# Mutational analysis of a minibinder against an ABM domain-containing protein

Target, an ABM domain-containing protein from Glomerellales (possibly one domain of it): MGTDQIDLVAIITPKKGQTERFLSLFAACAAHAEKSEPGTLRYRIHRGKRDETSGAEELVVCETYENAAALQTHLAGAHVKAMVGEIEAGTLTENVKVIHVTPGAGYERARF

Starting binder, 86 residues: HLTPEEKAKRIAEKIDKAYEEAKKRGKPMKFSNFIQLLLLELPDGLELEGEFVFEDGDEIVTVKYEARRENGELFAVIEMRRKKKQ

Computed backbone of the complex, before any changes:
Amino acid sequence: MGTDQIDLVAIITPKKGQTERFLSLFAACAAHAEKSEPGTLRYRIHRGKRDETSGAEELVVCETYENAAALQTHLAGAHVKAMVGEIEAGTLTENVKVIHVTPGAGYERARF
Amino acid sequence: HLTPEEKAKRIAEKIDKAYEEAKKRGKPMKFSNFIQLLLLELPDGLELEGEFVFEDGDEIVTVKYEARRENGELFAVIEMRRKKKQ
Repeated sequence: MGTDQIDLVAIITPKKGQTERFLSLFAACAAHAEKSEPGTLRYRIHRGKRDETSGAEELVVCETYENAAALQTHLAGAHVKAMVGEIEAGTLTENVKVIHVTPGAGYERARF
Repeated sequence: HLTPEEKAKRIAEKIDKAYEEAKKRGKPMKFSNFIQLLLLELPDGLELEGEFVFEDGDEIVTVKYEARRENGELFAVIEMRRKKKQ
């Protein structure tokens, strides 16, 4: 039928000094997903511009789940609960914005 | 077999319950609850938006959300922002 895929983009502003910790927590989530969550089709984090004047850094996360069950499995994982728990505790991030996205336009080219 | 109105009421009740639980804890509503409700459970034909503001120690936490599902297509944005009190 139509795709049941769920695509999310998250924009994260870490608290001062917490970028490397966020990346470390994210990497643990990604390692588990790669090994044990076949329904987590894409799970990537990108580092945005670092401005010496403002000190601002944004992280951009791209996530794709094959369906709702895959997203639920991901959210139930211990590594994800640990990272989300620190976000909710307020020690890790100043801002978290999550956007559900759908294809607009463009292409992706296969690599060799 | 819920009607759209019954589904909307159910979602509103879950949001209210999560807010009351957050108030009892003295902490912001869990971000994961918004993910579950808005991304996974929002019924077709429903549009929701809102804002919650909490104090958490020396910070003000604002959670904003906007979501709608039309003809099976979901549009959702959820944001949690923290600012120092001053």

The site comprises a target strand and neighbouring helices. Binder strand 3 pairs with the backbone of target E94, V96, V98 and H100, while binder helix 2 meets target residues including L71, L75 and E88. All structures and binding changes here are computational predictions, not observations. Each variant is made from the parent sequence, meaning the best design so far.

## 1. R81M and R82T

In binder strand 3, R81 rests against target N95, while R82 contacts target G90 and E94 and hydrogen-bonds to the target E88 backbone. With R81M and R82T, the predicted association deteriorates. M81 only grazes the target, and T82 retains just the backbone pairing with target E94. Threonine probably lacks arginine's reach, although either mutation could be responsible.

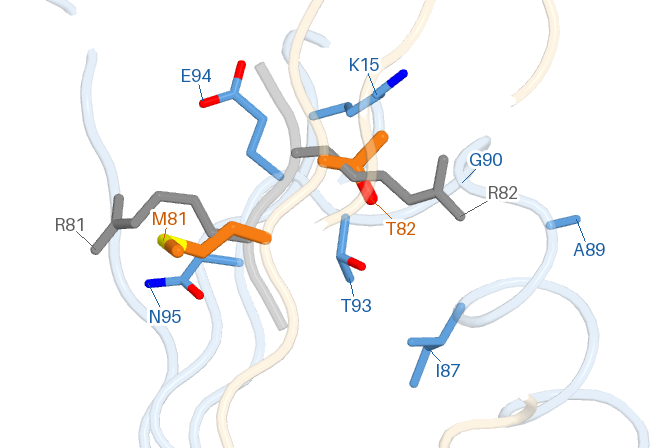
R81M and R82T near target G90, E94 and N95, with old side chains gray, new ones orange and target residues blue. Here and below, any dashes link polar atoms that lie close in one sampled model; the text goes by what most predictions agree on, which may be fewer bonds.

## 2. L74N and R82V

Binder L74 lies against target H100 and forms a backbone hydrogen bond to it; R82 engages target E88, G90 and E94. After L74N and R82V, the binder is expected to hold the target far more loosely than the parent sequence does. No reliable bound arrangement emerges. Weakening both ends of the paired strand is one possible cause.

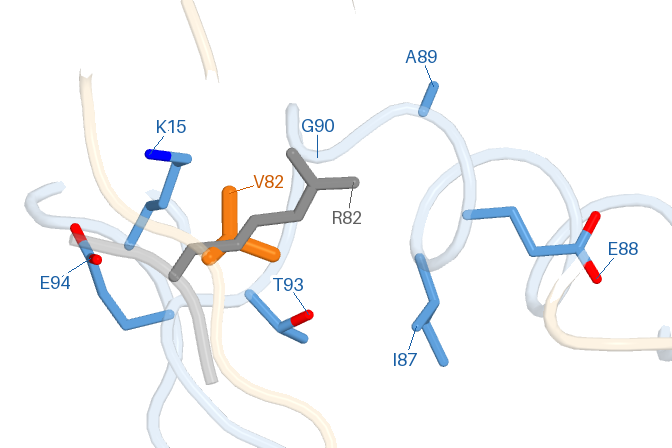
R82V beside target E88, G90 and E94.

## 3. A76S and R82L

Binder A76 pairs with the backbone of target H100, as R82 does with target E94. A76S with R82L gives a much worse predicted binder. It cannot be placed on the target with confidence, so contacts offer no explanation, though leucine cannot supply arginine's side-chain hydrogen bonds.

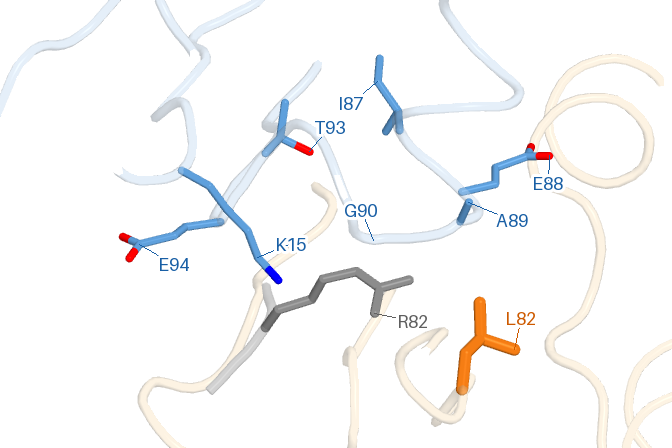
R82L, laid onto the parent's pose, near target E88, G90 and E94.

## 4. D16E

D16, in binder helix 1, has no persistent target contact. For D16E, computed binding is essentially unchanged relative to the parent sequence. E16 also stays clear of the target and keeps the negative charge, which probably explains the tolerance. The mutation is not retained.

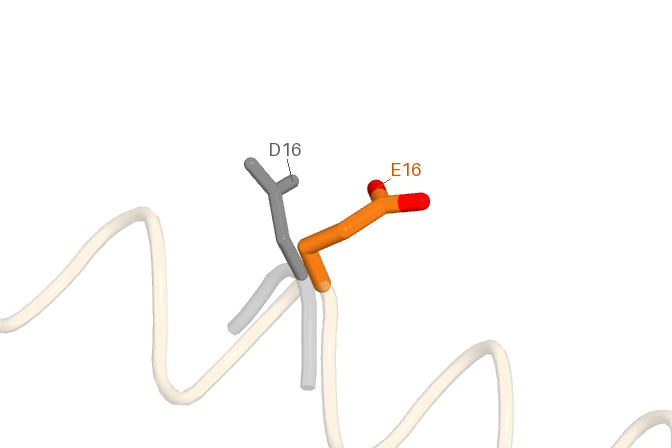
D16E, with no target residue near enough to draw.

## 5. E59H and R82Y

E59, in binder strand 2, forms a salt bridge with target K15, near R82's contacts with target E88, G90 and E94. With E59H and R82Y, the modelled association weakens. H59 scarcely reaches target K15. Y82 preserves contact with target G90 and the strand pairing but loses the bond to target E88. Either polar loss may contribute.

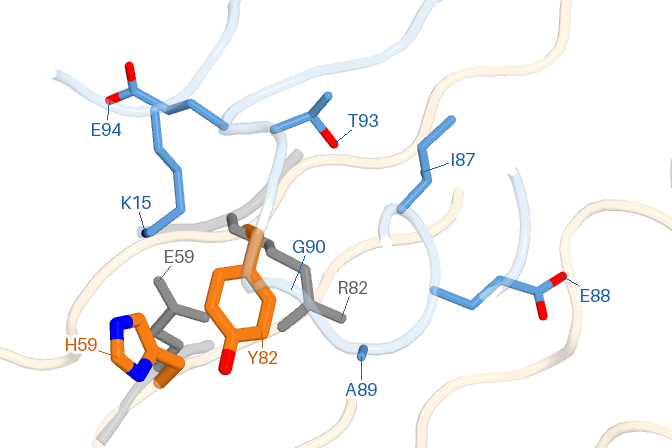
E59H and R82Y near target K15, E88, G90 and E94.

## 6. D56L and E73K

D56, in binder strand 1, brushes target A89; E73, in strand 3, has no lasting contact. After D56L and E73K, the predicted hold is looser than that of the parent sequence. Neither new residue engages the target. Binder R82 gains a hydrogen bond to the target I87 backbone and binder I35 loses contact with target V98, leaving the cause unclear.

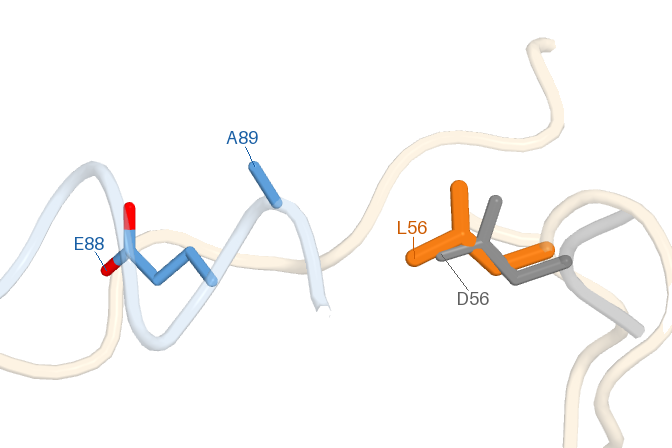
D56L near target E88 and A89.

## 7. E59H and R81H

Binder E59 pairs with the charge of target K15, and binder R81 leans on target N95. Together, E59H and R81H yield a worse predicted binder. H81 adds a hydrogen bond to target N95, but H59 forms no salt bridge and binder R82 loses its bond to target E88. The missing salt bridge, shared with variant 5, is a plausible cause.

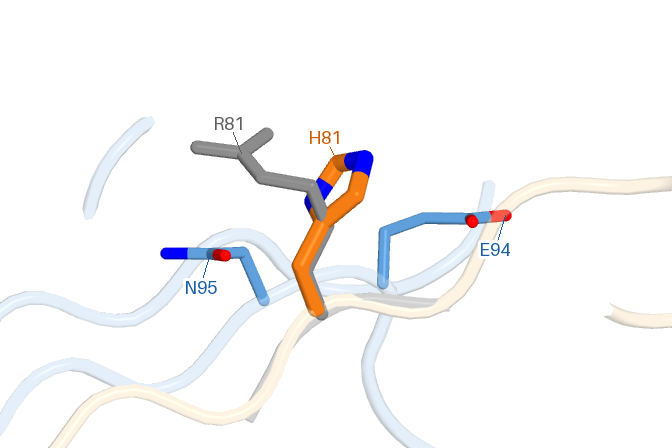
R81H beside target E94 and N95.

## 8. K30P

K30, early in binder helix 2, lies against target E88. For K30P, predicted binding stays level with the parent sequence, which is kept. P30 touches that glutamate only lightly; binder M80 gains contact with target I87 while binder I35 loses target V98. Proline is often tolerated in a helix's first turn, which may apply here.

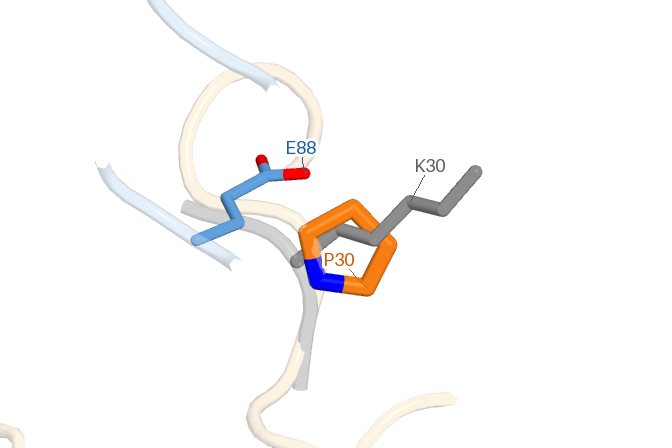
K30P beside target E88.

## 9. E59R

This mutation reverses the charge of binder E59, the salt-bridge partner of target K15. With E59R, the association is predicted to deteriorate. R59 forms a salt bridge with target E94 but sits close to the positive target K15. Replacing attraction to that lysine with repulsion apparently outweighs the new pair.

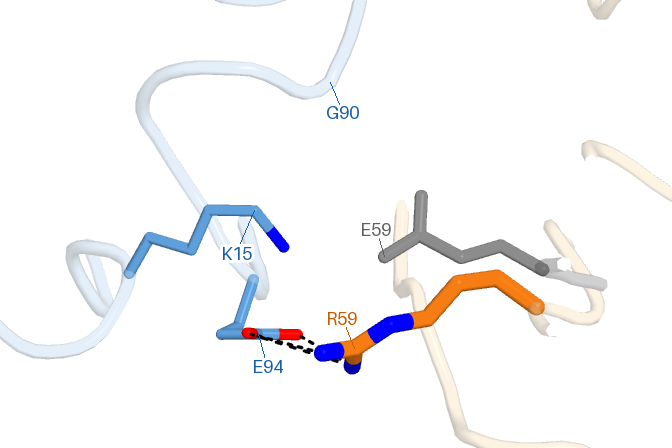
E59R near target K15, G90 and E94.

## 10. Q36N and E59R

Q36, in binder helix 2, grazes target Q72, and binder E59 bridges to target K15. After Q36N and E59R, the modelled binder holds on more loosely than the parent sequence. N36 hydrogen-bonds to target Q72, but binder F31 and I35 lose contact with target V98. R59 again pairs with target E94 beside K15, so repulsion probably persists.

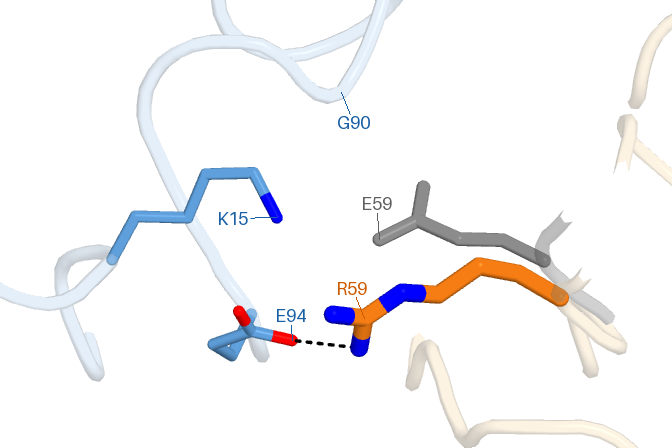
E59R in the double mutant, near target K15 and E94.

## 11. K27N and D56Q

K27, in a binder loop, has no stable target contact, and binder D56 only brushes target A89. K27N with D56Q produces a better predicted binder, which becomes the parent sequence. Q56 hydrogen-bonds to the backbone of target E88, N27 lightly touches that residue, and binder R82 gains a bond to the target I87 backbone. Glutamine can donate a side-chain hydrogen bond, unlike aspartate or the leucine of variant 6. That may help, but neither mutation is tested alone.

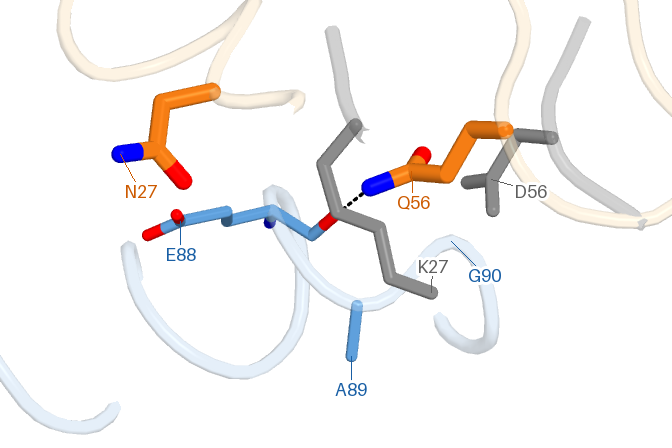
K27N and D56Q near target E88, A89 and G90.

## 12. F75H

F75, in binder strand 3, makes marginal contact with target H100 and T102. For F75H, computed binding declines relative to the new parent sequence. H75 has no consistent target contact. So small a loss explains little; the more hydrophobic phenylalanine may instead support the binder's own structure.

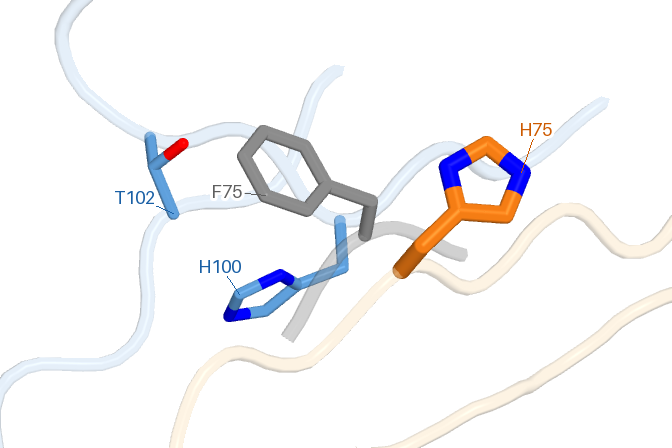
F75H near target H100 and T102.

## 13. L74A

Binder L74 rests against target H100. With L74A, the predicted association worsens. A74 makes a backbone hydrogen bond to that histidine but no longer packs against it, suggesting that leucine's larger nonpolar surface is the more valuable feature.

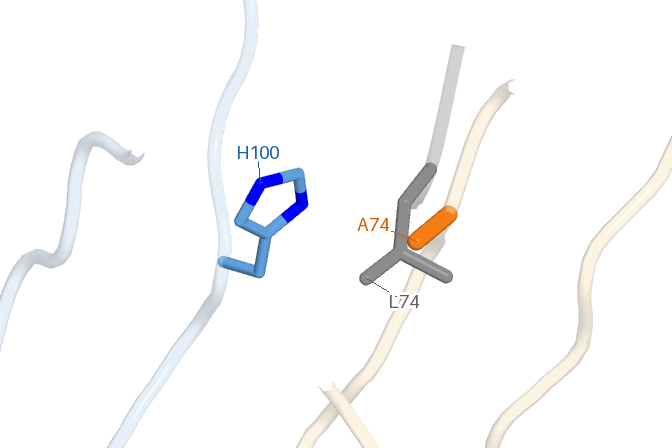
L74A beside target H100.

## 14. E79K

E79, in binder strand 3, hydrogen-bonds to target N95 and lies against both it and target K97. After E79K, the binder is predicted to hold the target more tightly than the parent sequence does, and the mutation is carried forward. K79 keeps only the contact with target K97, a like-charged neighbour, so local chemistry does not explain the gain. Elsewhere, binder M29 and K30 gain backbone hydrogen bonds to target E88 as R82 loses its bond there, and M29 meets target V96. The benefit may come from a repositioned helix 2.

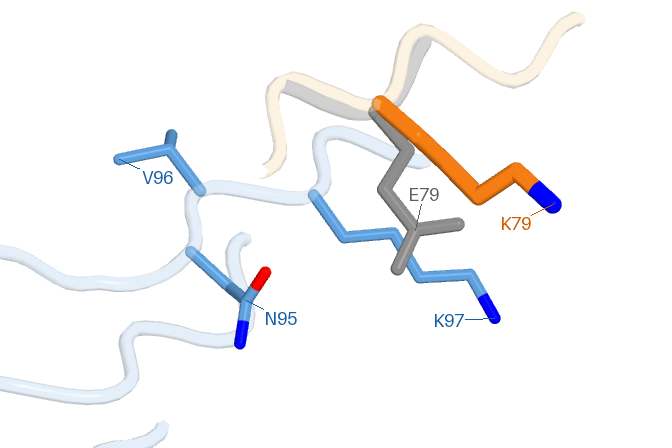
E79K near target N95, V96 and K97.

## 15. P28N and A76N

P28, at the start of binder helix 2, skims target E88; binder A76 both pairs with and nestles against target H100. P28N with A76N makes a far worse predicted binder. N28 still skims target E88, while N76 keeps the pairing but loses the packing. Binder N27 and E73 lose contact with target E88 and T102, respectively. A poor fit at position 76 or a less rigid helix start could be responsible.

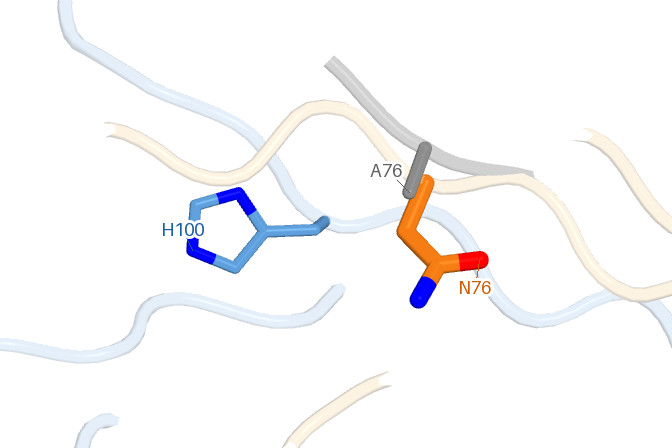
A76N beside target H100.

## 16. N27L and M29G

Binder N27 now contacts target E88, and M29 sits among target V84, I87, E88 and V96. For N27L with M29G, modelled binding falls sharply relative to the parent sequence. L27 disengages, G29 hardly reaches target E88, and helix 2 loses contacts with target L71 and L75. Glycine removes a hydrophobic anchor and tends to destabilize helices, a likely cause that cannot be separated from N27L.

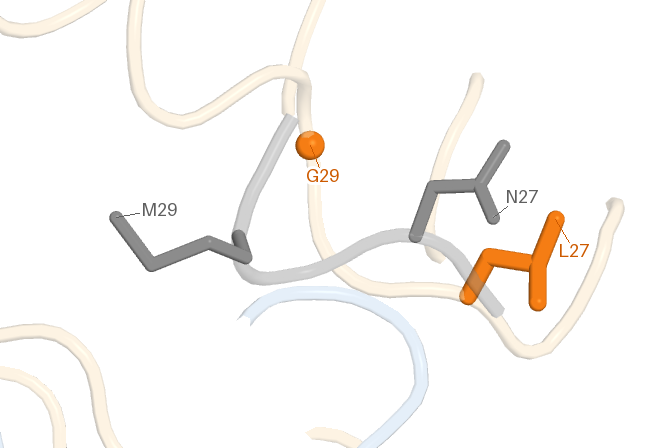
N27L and M29G, with the old binder laid onto the new pose and no target residue close enough to draw.

## 17. V53E

V53, in binder strand 1, makes no sustained target contact. With V53E, the predicted association deteriorates greatly. E53 makes none either, yet binder N27 and M29 lose their packing against target E88. The effect appears indirect, perhaps because a charge replacing a strand-favoring valine disturbs the fold.

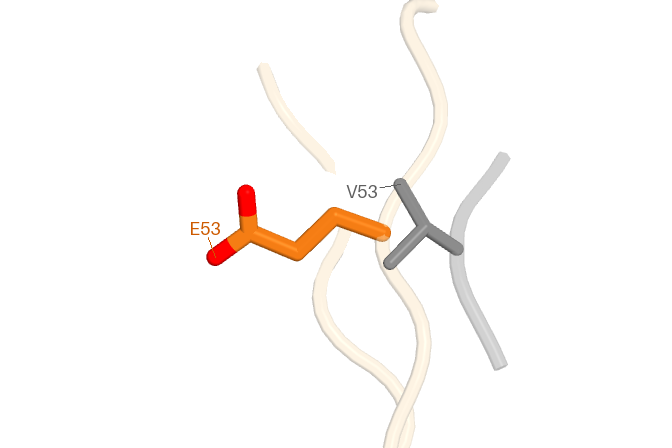
V53E, with no target residue within drawing distance.

## Final design and target preferences

The best design is variant 14, which carries K27N, D56Q and E79K and is predicted to bind far better than the starting binder, with a confidently modelled interface.

Final sequence: HLTPEEKAKRIAEKIDKAYEEAKKRGNPMKFSNFIQLLLLELPDGLELEGEFVFEQGDEIVTVKYEARRENGELFAVIKMRRKKKQ

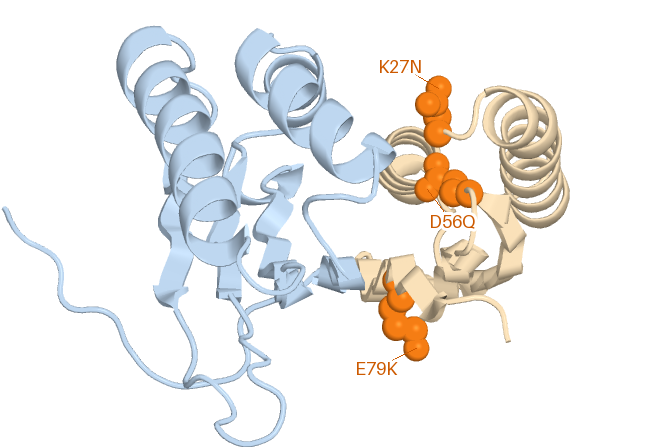
The final complex, with the target pale blue, the binder pale orange and the K27N, D56Q and E79K side chains as orange spheres.

The predictions favor a binder strand whose positions 76, 78, 80 and 82 pair with the backbone of target H100, V98, V96 and E94. At one end, target H100 prefers a large nonpolar neighbour, binder L74. Near the other, target K15 prefers an acidic partner at binder position 59. A small residue at binder position 76 and arginine at 82 also appear favorable, though only double mutants support this.

On the helical side, the favored model places hydrophobic binder M29 against target V84, I87 and V96, and binder L37 against target L71 and L75. Neutral polar binder residues N27 and Q56 meet target E88, and lysine is preferred to glutamate at binder position 79, perhaps indirectly. Within the binder, the predictions argue against a positive charge at 59, trimming the side chain at 74 and probably 29, and polar replacements for V53 or F75, which matter despite having little or no contact with the target.